Scientist: The target is the anaerobic benzoate catabolism transcriptional regulator of Phycisphaerae bacterium RAS1, possibly just one domain. The site spans helices and adjoining loops, and the binder is an antibody Fv.

Target sequence: MAKKLPELQRDFGRRIRELRLRAGLTQKQLGDRCGKRYSMQRIGQVERGLTNCTLETITSLARGLRCEPIELFLFETTRSIGGVSLSDARLSDLWRALSEEKKQKLLRVLGELM

Starting binder: VH: EVQLQESGAELMKPGASVKISCKATGYISGFSYLEWIKQRPGHSLEWIGEIDLLFGQTYYNEKVKGKVTFTADASSNTAYMQLSSLTSEDSAVYYCARLHYAIDYWGQGTTLTVSS VL: DIELTQSPATLSVTPGDSVSLSCRASQSVLRFLHWYQQKSHESPRLLIKYATTLESGIPSRFSGSGSGTDFTLSINSVETEDFGVYFCQQDLSDLFTFGGGTKLDIK

Computed backbone of the complex, before any changes:
């Protein structure tokens, strides 16, 4: 494996924190914007990489941030995911080319690896 | 280069139902959120609700619950809004629009006229 | 509901004038306040997102300021294509709301 599961959870948490801070949201405010209304503590645990993220959690966070779920995976370290170097533009192009079924499968796999 | 193309104008009688479509061309994601917005003549914009095109999750303004139903056909990148039990208060232009951080692309609008 | 109050309702100006349009929220929306332009017989167009961020392709004569409850859209040296109606909109909450609009008319 290129990365251990805890390291992937930490990278995801840092990305969520980055996006939240860019939006100017507190953890409580982000939690309130998620469709299921997550607590401040739940958001804090996600950002510290302390929880596994289900597909439902991934989509709820994307909704709270008003962005597409795939943007949650544009880590600072994403240049070497699975040994393949990716940029934001290349990842967006790949995402755009996928069928809806494959998009769902990709997000499910990413959620399971978390 | 996203474009949202809505169905044509509708002339309807009170009590009928209508289904307005919104087709995304050049659309880059099946997860994108589509907003539906109403504008009566000489009035401001009123948010009706949102659909998640990939999973079909819907969110409605409480003021329109029971009036409006959102659906989507992901294979054709088309969203639908059905309005039921039409009254003259439903006469308006209806927009579909993409949400990505803000509402950044708008359809051309569908004019609905409800008259006796 | 978060109510947005825009003022003035109508503003008549000559091309070349500079103007400021006001949007006041009934409670803080932080910086989650966006501005749209709607010309006659057209769909709205996003101008400013997050109170201050100019959308790509929008002329630099447009600018936004404010946070919390008081927001301003400024147009420096109005051009003839700028006439129309301007709306503010908030999405801090899941219930999106729009202001009543400010009509910018030629004098």
């Amino acid at each position: 494996m290129a990365k251990k599961l805890p390291e992937l959870q930490r990278d995801f948490g840092r990305r969520i924190r980055e996006l939240r801070l860019r939006a100017g949201l507190t953890q409580k405010q982000l939690g309130d914007r998620c469709g299921k209304r997550y607590s401040m503590q739940r958001i804090g645990q996600v950002e510290r990489g302390l929880t596994n993220c289900t597909l439902e959690t991934i989509t709820s966070l994307a909704r709270g941030l008003r962005c597409e779920p795939i943007e949650l995976f544009l880590f600072e370290t994403t240049r070497s995911i699975g040994g393949v170097s990716l940029s934001d533009a290349r990842l967006s192009d790949l995402w755009r080319a996928l069928s809806e079924e494959k998009k769902q499968k990709l997000l499910r796999v990413l959620g399971e690896l978390m | 280069e996203v474009q949202l193309q809505e169905s044509g104008a509708e002339l309807m009688k009170p009590g009928a139902s209508v289904k307005i479509s919104c087709k995304a061309t050049g659309y880059i994601s099946g997860f994108s959120y589509l907003e539906w917005i109403k504008q009566r003549p000489g009035h401001s914009l009123e948010w009706i609700g949102e659909i998640d095109l990939l999973f079909g999750q819907t969110y409605y303004n409480e003021k329109v619950k029971g009036k409006v139903t959102f659906t989507a056909d992901a294979s054709s990148n088309t969203a639908y809004m059905q309005l039921s039990s039409l009254t003259s208060e439903d006469s308006a232009v209806y927009y579909c629009a993409r949400l990505h951080y803000a509402i950044d692309y708008w359809g051309q609008g569908t004019t609905l006229t409800v008259s006796s | 509901d978060i109510e947005l109050t825009q003022s003035p309702a109508t503003l008549s100006v000559t091309p070349g004038d500079s103007v400021s349009l006001s949007c006041r929220a009934s409670q803080s929306v932080l910086r989650f306040l966006h501005w749209y332009q709607q010309k006659s017989h057209e769909s709205p167009r996003l101008l400013i997102k997050y109170a201050t961020t100019l959308e790509s392709g929008i002329p630099s004569r447009f600018s936004g300021s404010g946070s919390g409850t008081d927001f301003t859209l400024s147009i420096n040296s109005v051009e003839t294509e700028d006439f129309g109606v301007y709306f503010c909109q908030q999405d801090l909450s899941d219930l999106f709301t729009f202001g009543g609009g400010t009509k910018l008319d030629i004098k």

Colleague: All structures and binding effects here are computed, not measured. Numbering is sequential along each chain; H: marks the heavy chain, L: the light, and target residues have no prefix.

Scientist: H:G30, in CDR-H1, only grazes K103. Which direction does binding move with H:G30V?

Colleague: Nowhere much, in the prediction. Valine rests against K103, but that contact seems to add little. The starting design remains the current lead.

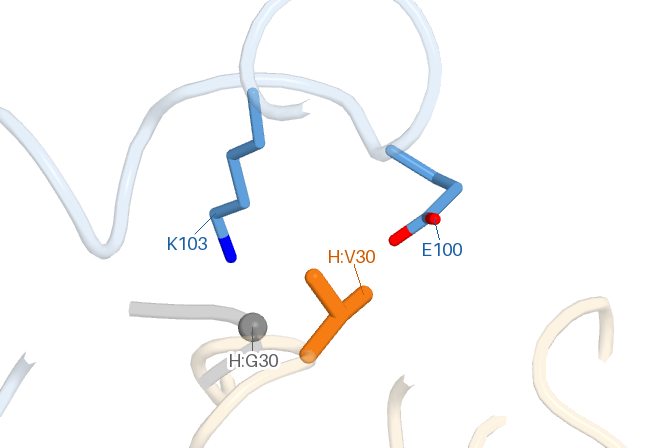
H:G30V near E100 and K103, with the old side chain gray, the new one orange and target residues blue. The close-ups each come from a single predicted structure, whose polar contacts are dashed; some don't hold up in repeat predictions, and the text doesn't count them.

Scientist: Neighboring H:S29 also brushes K103. How would you describe the impact of H:S29F?

Colleague: Negative, by prediction. No reliable pose emerges, so it is only a guess that the ring is too bulky.

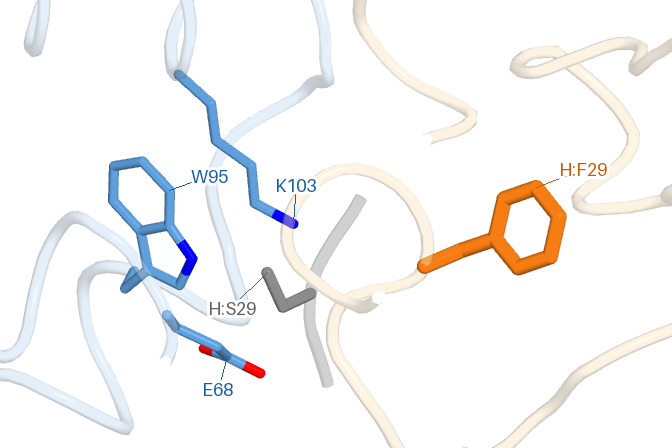
H:S29F, overlaid on the earlier pose, near E68, W95 and K103.

Scientist: H:L54, in CDR-H2, lies against Q104. Is H:L54H worth pursuing?

Colleague: Not for binding, which is predicted to stay about level. The pose shifts, and histidine touches E100 and hydrogen-bonds to K103 and, by its backbone, Q104. These bonds may merely repay the cost of shedding water.

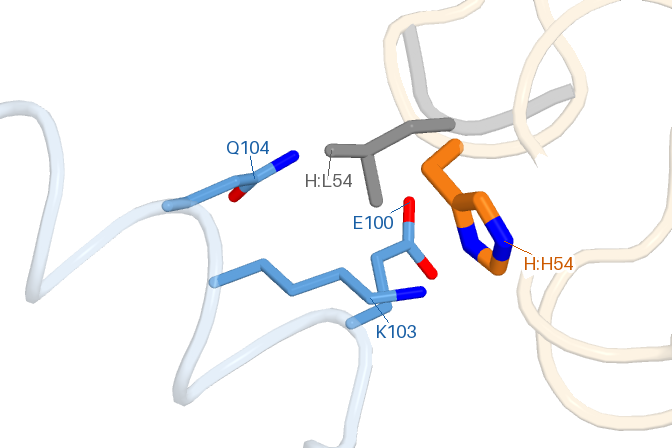
H:L54H with E100, K103 and Q104.

Scientist: H:G30 skims K103, and L:L30 skims G24 and Q29. L:D91, in CDR-L3, salt-bridges R66 and makes backbone hydrogen bonds to R33 and R66. Does combining H:G30D, L:L30I and L:D91E gain affinity?

Colleague: No, predicted affinity falls, and the pose is uncertain. Glutamate's extra length might misplace the charge, but no substitution can be singled out.

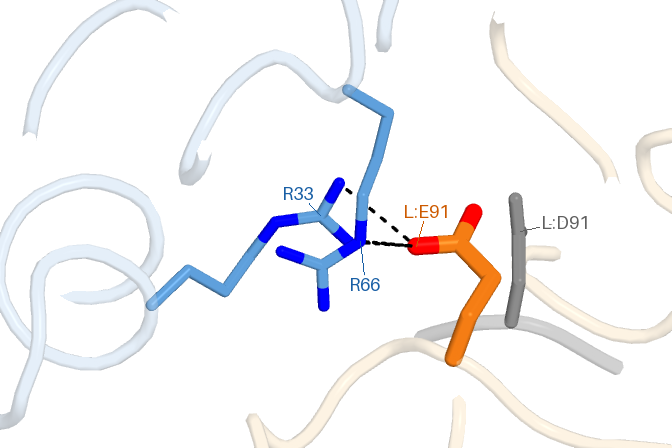
L:D91E with R33 and R66.

Scientist: H:I28 has no steady contact, while L:L92, like L:D91, bonds to R33 through its backbone. Are H:I28L, L:D91P and L:L92V together likely to hurt the interaction?

Colleague: Yes, severely, the predictions say, leaving no dependable pose. Proline removes the acid and constrains the backbone, a plausible but unisolated cause.

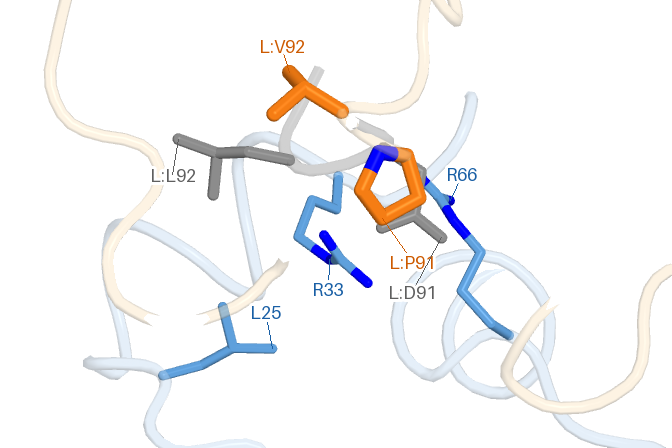
L:D91P and L:L92V, overlaid on the earlier pose, near L25, R33 and R66.

Scientist: H:Y33 leans on R63, H:I103 has no stable contact, and L:R31 hydrogen-bonds to R22's backbone. Evaluate H:Y33F with H:I103L and L:R31K: better, worse or equivalent?

Colleague: A better predicted binder, and now the current lead. H:F33 covers T59, A62 and R63, L:K31 touches A23, and H:L103 stays off the target. H:R98 also gains a salt bridge to E68. Losing the hydroxyl may let the ring settle against nonpolar atoms, though the substitutions share the credit.

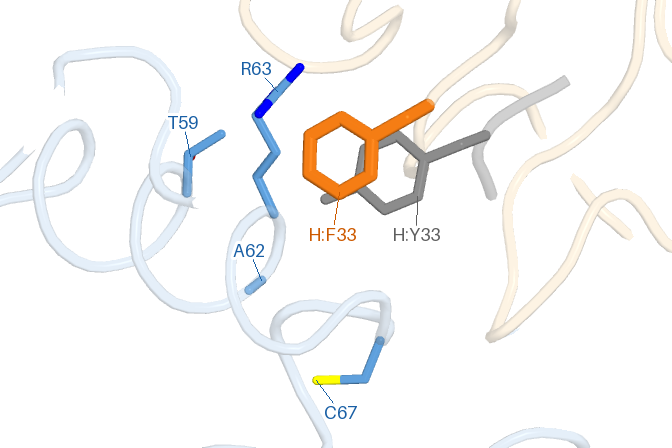
H:Y33F with T59, A62, R63 and C67.

Scientist: H:Y27 touches R96, H:R98 has that bridge to E68, and H:D104 makes no lasting contact. Which way does binding go with H:Y27F, H:R98Y and H:D104A?

Colleague: Downward, as modelled. H:F27 merely grazes E68, H:Y98 offers it a hydrogen bond, H:A104 remains uninvolved, and H:H100 leaves C67. The lost charge pairing may contribute.

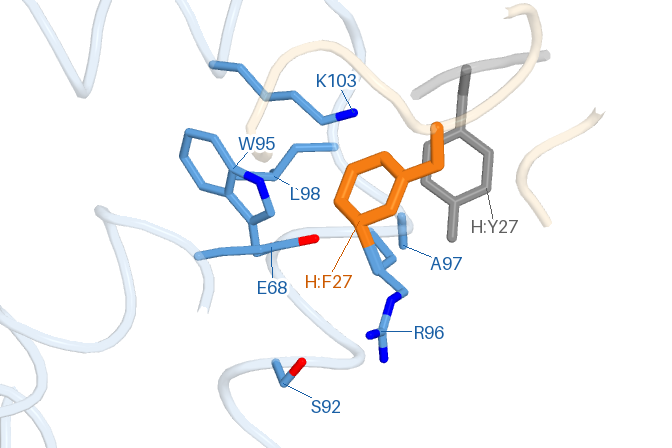
H:Y27F, with the old binder overlaid on the new pose, near E68, W95, R96 and K103.

Scientist: H:D52, in CDR-H2, sits against T59. What is the impact of H:D52E?

Colleague: Positive, by prediction, so it joins the current lead. Glutamate still touches T59, and H:H100 loses contact with E68. The contacts don't explain the gain.

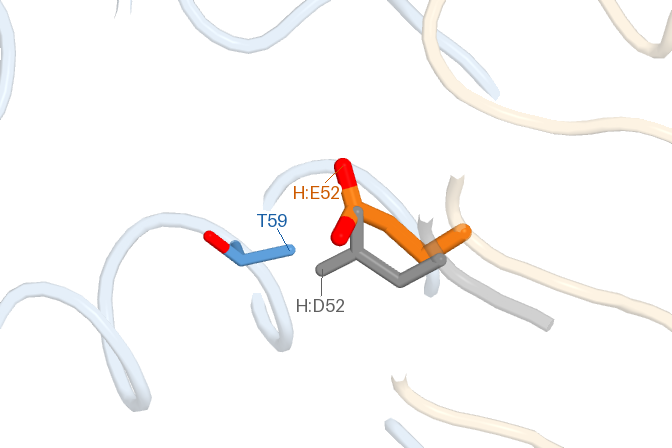
H:D52E with T59.

Scientist: H:F33 spans T59, A62 and R63. Is H:F33L worth pursuing?

Colleague: No, it is expected to bind worse. Leucine reaches only R63, H:E52 loses T59, and H:R98 approaches the like-charged R96. Hydrophobicity alone seems insufficient without the ring's broad face.

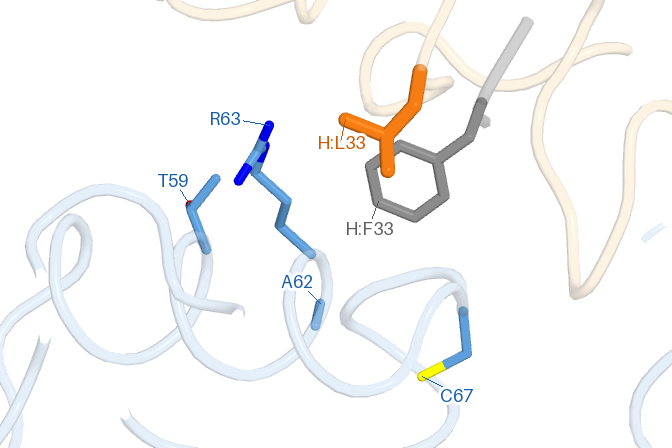
H:F33L with T59, A62, R63 and C67.

Scientist: L:D94, in CDR-L3, salt-bridges R63. Is L:D94Q a gain-of-affinity substitution?

Colleague: Yes, computed affinity improves, and the current lead takes it on. Glutamine hydrogen-bonds to R63 and D32's backbone while lying against R33 and G35. Its longer reach and its ability to donate hydrogen bonds probably outweigh the lost charge, especially as H:E50 also pairs with R63.

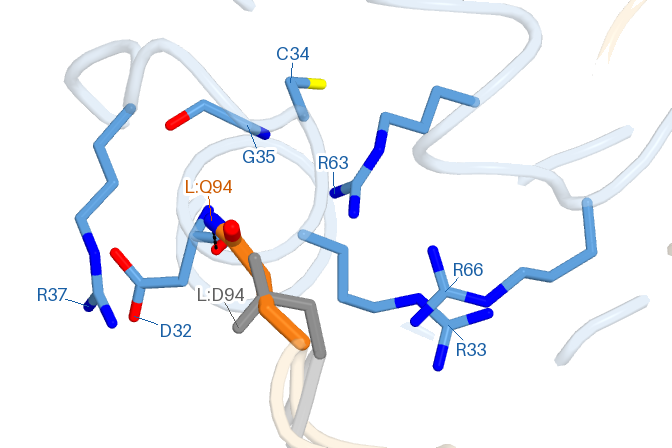
L:D94Q with D32, R33, G35 and R63.

Scientist: H:F33 now contacts A62 and R63, L:K31 touches A23 and bonds to R22's backbone, and H:Y105 has no steady contact. Would H:F33Y, H:Y105F and L:K31R hurt?

Colleague: Yes, predicted binding drops sharply. The pose shifts, H:Y33 keeps only R63, and neither L:R31 nor H:F105 holds the target. Two of these reverse earlier substitutions, suggesting that H:F33, L:K31 or both matter.

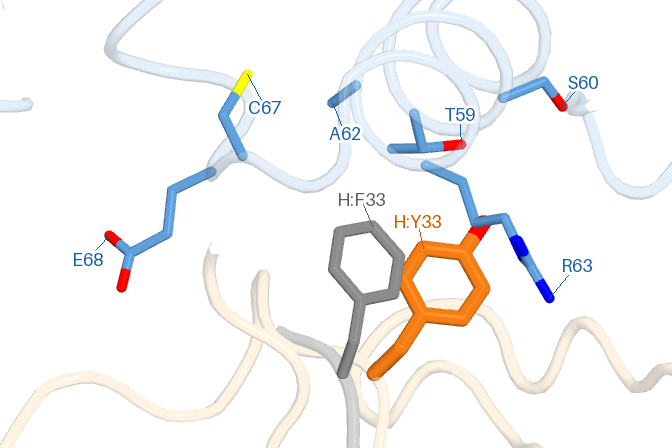
H:F33Y with T59, A62 and R63.

Scientist: L:S93 makes a backbone hydrogen bond to R66. Is L:S93G better, worse or equivalent?

Colleague: Worse, in the model. The bond survives, but the pose moves and L:Q94 loses G35. Glycine may loosen a loop that needs to hold its shape.

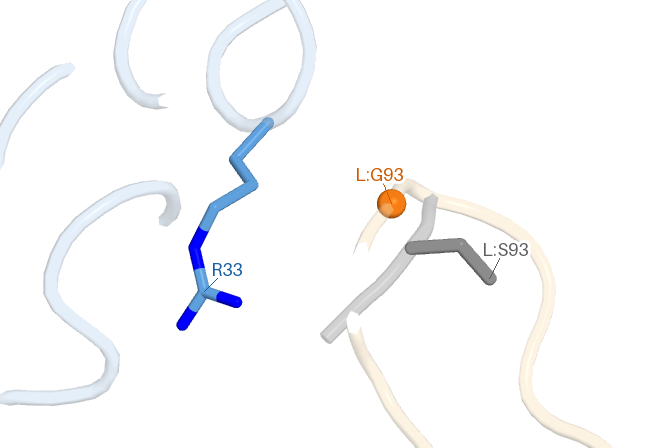
L:S93G with R33.

Scientist: Returning to the ring against A62 and R63, where does binding go with H:F33K?

Colleague: Steeply downward, by prediction, with no trustworthy pose. Lysine presumably sacrifices the ring's packing and brings positive charge beside R63.

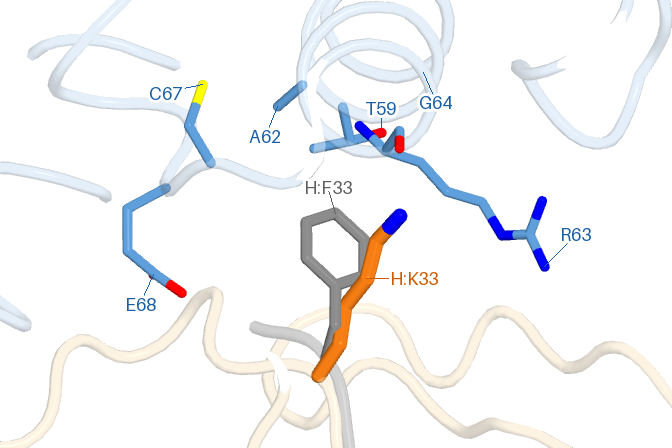
H:F33K, overlaid on the earlier pose, near T59, A62 and R63.

Scientist: In the current lead, H:G30 just brushes E68. How would you describe H:G30D alone?

Colleague: Strongly negative for predicted binding. The pose shifts, aspartate grazes E100, H:S32 loses its hydrogen bonds to E68, and H:H100 loses C67. Since valine was tolerated earlier, repulsion from the glutamates is likelier than crowding.

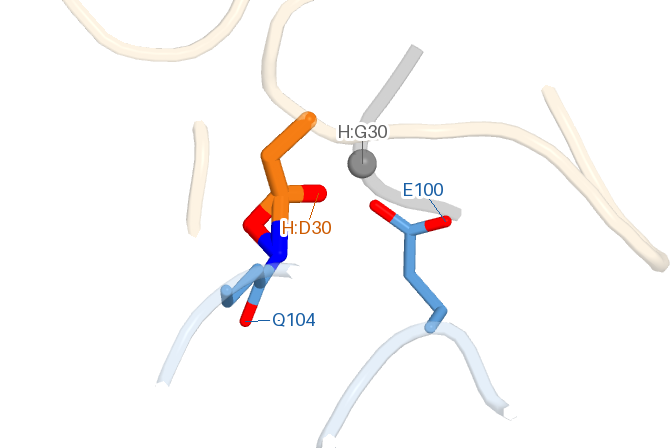
H:G30D, with the old binder overlaid on the new pose, near E100 and Q104.

Scientist: L:D91 still has its R66 salt bridge and backbone bonds to R33 and R66. Is L:D91L worth pursuing?

Colleague: No, it is predicted to bind far worse, and its placement is unresolved. Leucine is roughly aspartate's shape but cannot pair with arginine, so the charge probably matters.

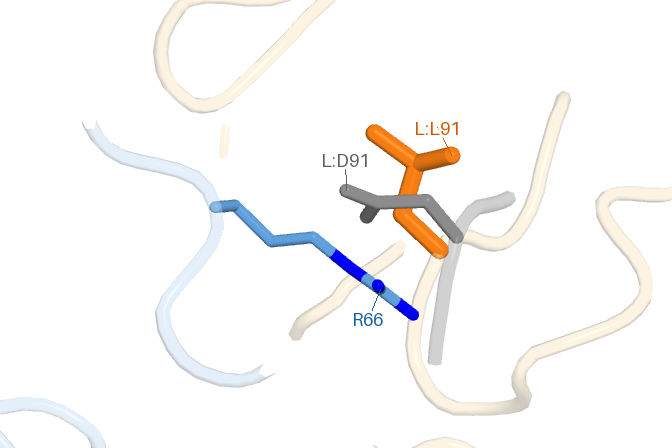
L:D91L with R66.

Scientist: H:Y59, in CDR-H2, lies against G35 and R63. Does H:Y59R gain affinity?

Colleague: No, it reduces modelled affinity. Arginine lands near R63 and R66, the pose shifts, and H:F55 loses T59. Repulsion between like charges is the likely cause.

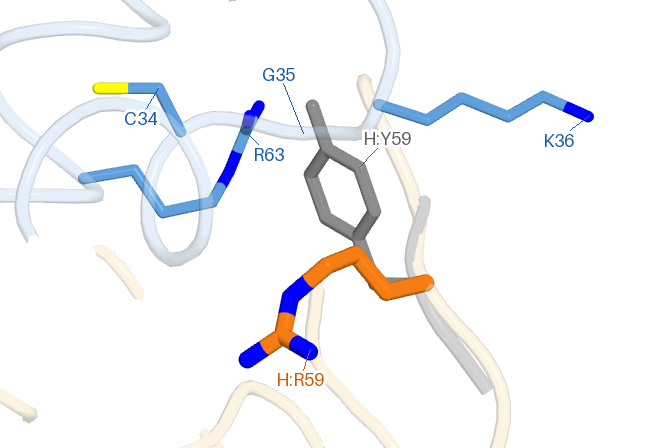
H:Y59R with G35, K36 and R63.

Scientist: Which design is best overall?

Colleague: The one carrying H:Y33F, H:D52E, H:I103L, L:R31K and L:D94Q. It is predicted to bind far better than the start, with a confidently modelled interface.

Final sequence: VH: EVQLQESGAELMKPGASVKISCKATGYISGFSFLEWIKQRPGHSLEWIGEIELLFGQTYYNEKVKGKVTFTADASSNTAYMQLSSLTSEDSAVYYCARLHYALDYWGQGTTLTVSS VL: DIELTQSPATLSVTPGDSVSLSCRASQSVLKFLHWYQQKSHESPRLLIKYATTLESGIPSRFSGSGSGTDFTLSINSVETEDFGVYFCQQDLSQLFTFGGGTKLDIK

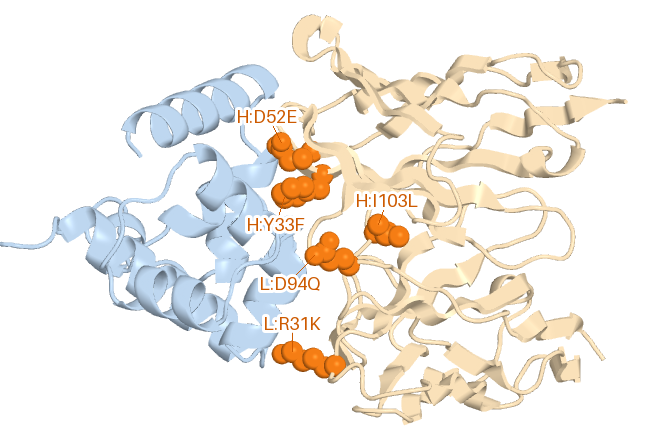
The final complex, with the target pale blue, the binder pale orange and the substituted side chains as orange spheres.

Scientist: So what does this target want from a binder?

Colleague: The predictions favor a binder built around R33, R63 and R66. R66 takes a short acid at L:D91, backbone bonds from CDR-L3 and H:Y101, and aromatic contact from H:Y101 and L:F96. R63 takes an acid at H:E50, a neutral amide at L:Q94, and rings at H:F33 and H:Y59. R33 meets L:F32 and the CDR-L3 backbone.

Around that core, H:L54 and H:F55 cover L55, H:S32 hydrogen-bonds to E68, and H:H100 and H:Y101 bond to E71. The predictions also prefer glutamate at H:52, for unclear reasons, and lysine at L:31, though it was never changed alone.

They argue against positive charge at H:33 or H:59, aspartate at H:30, phenylalanine at H:29, glycine at L:93, and giving up the H:F33 ring or the L:D91 acid. Extra contacts toward K103 and Q104 bring no clear predicted gain.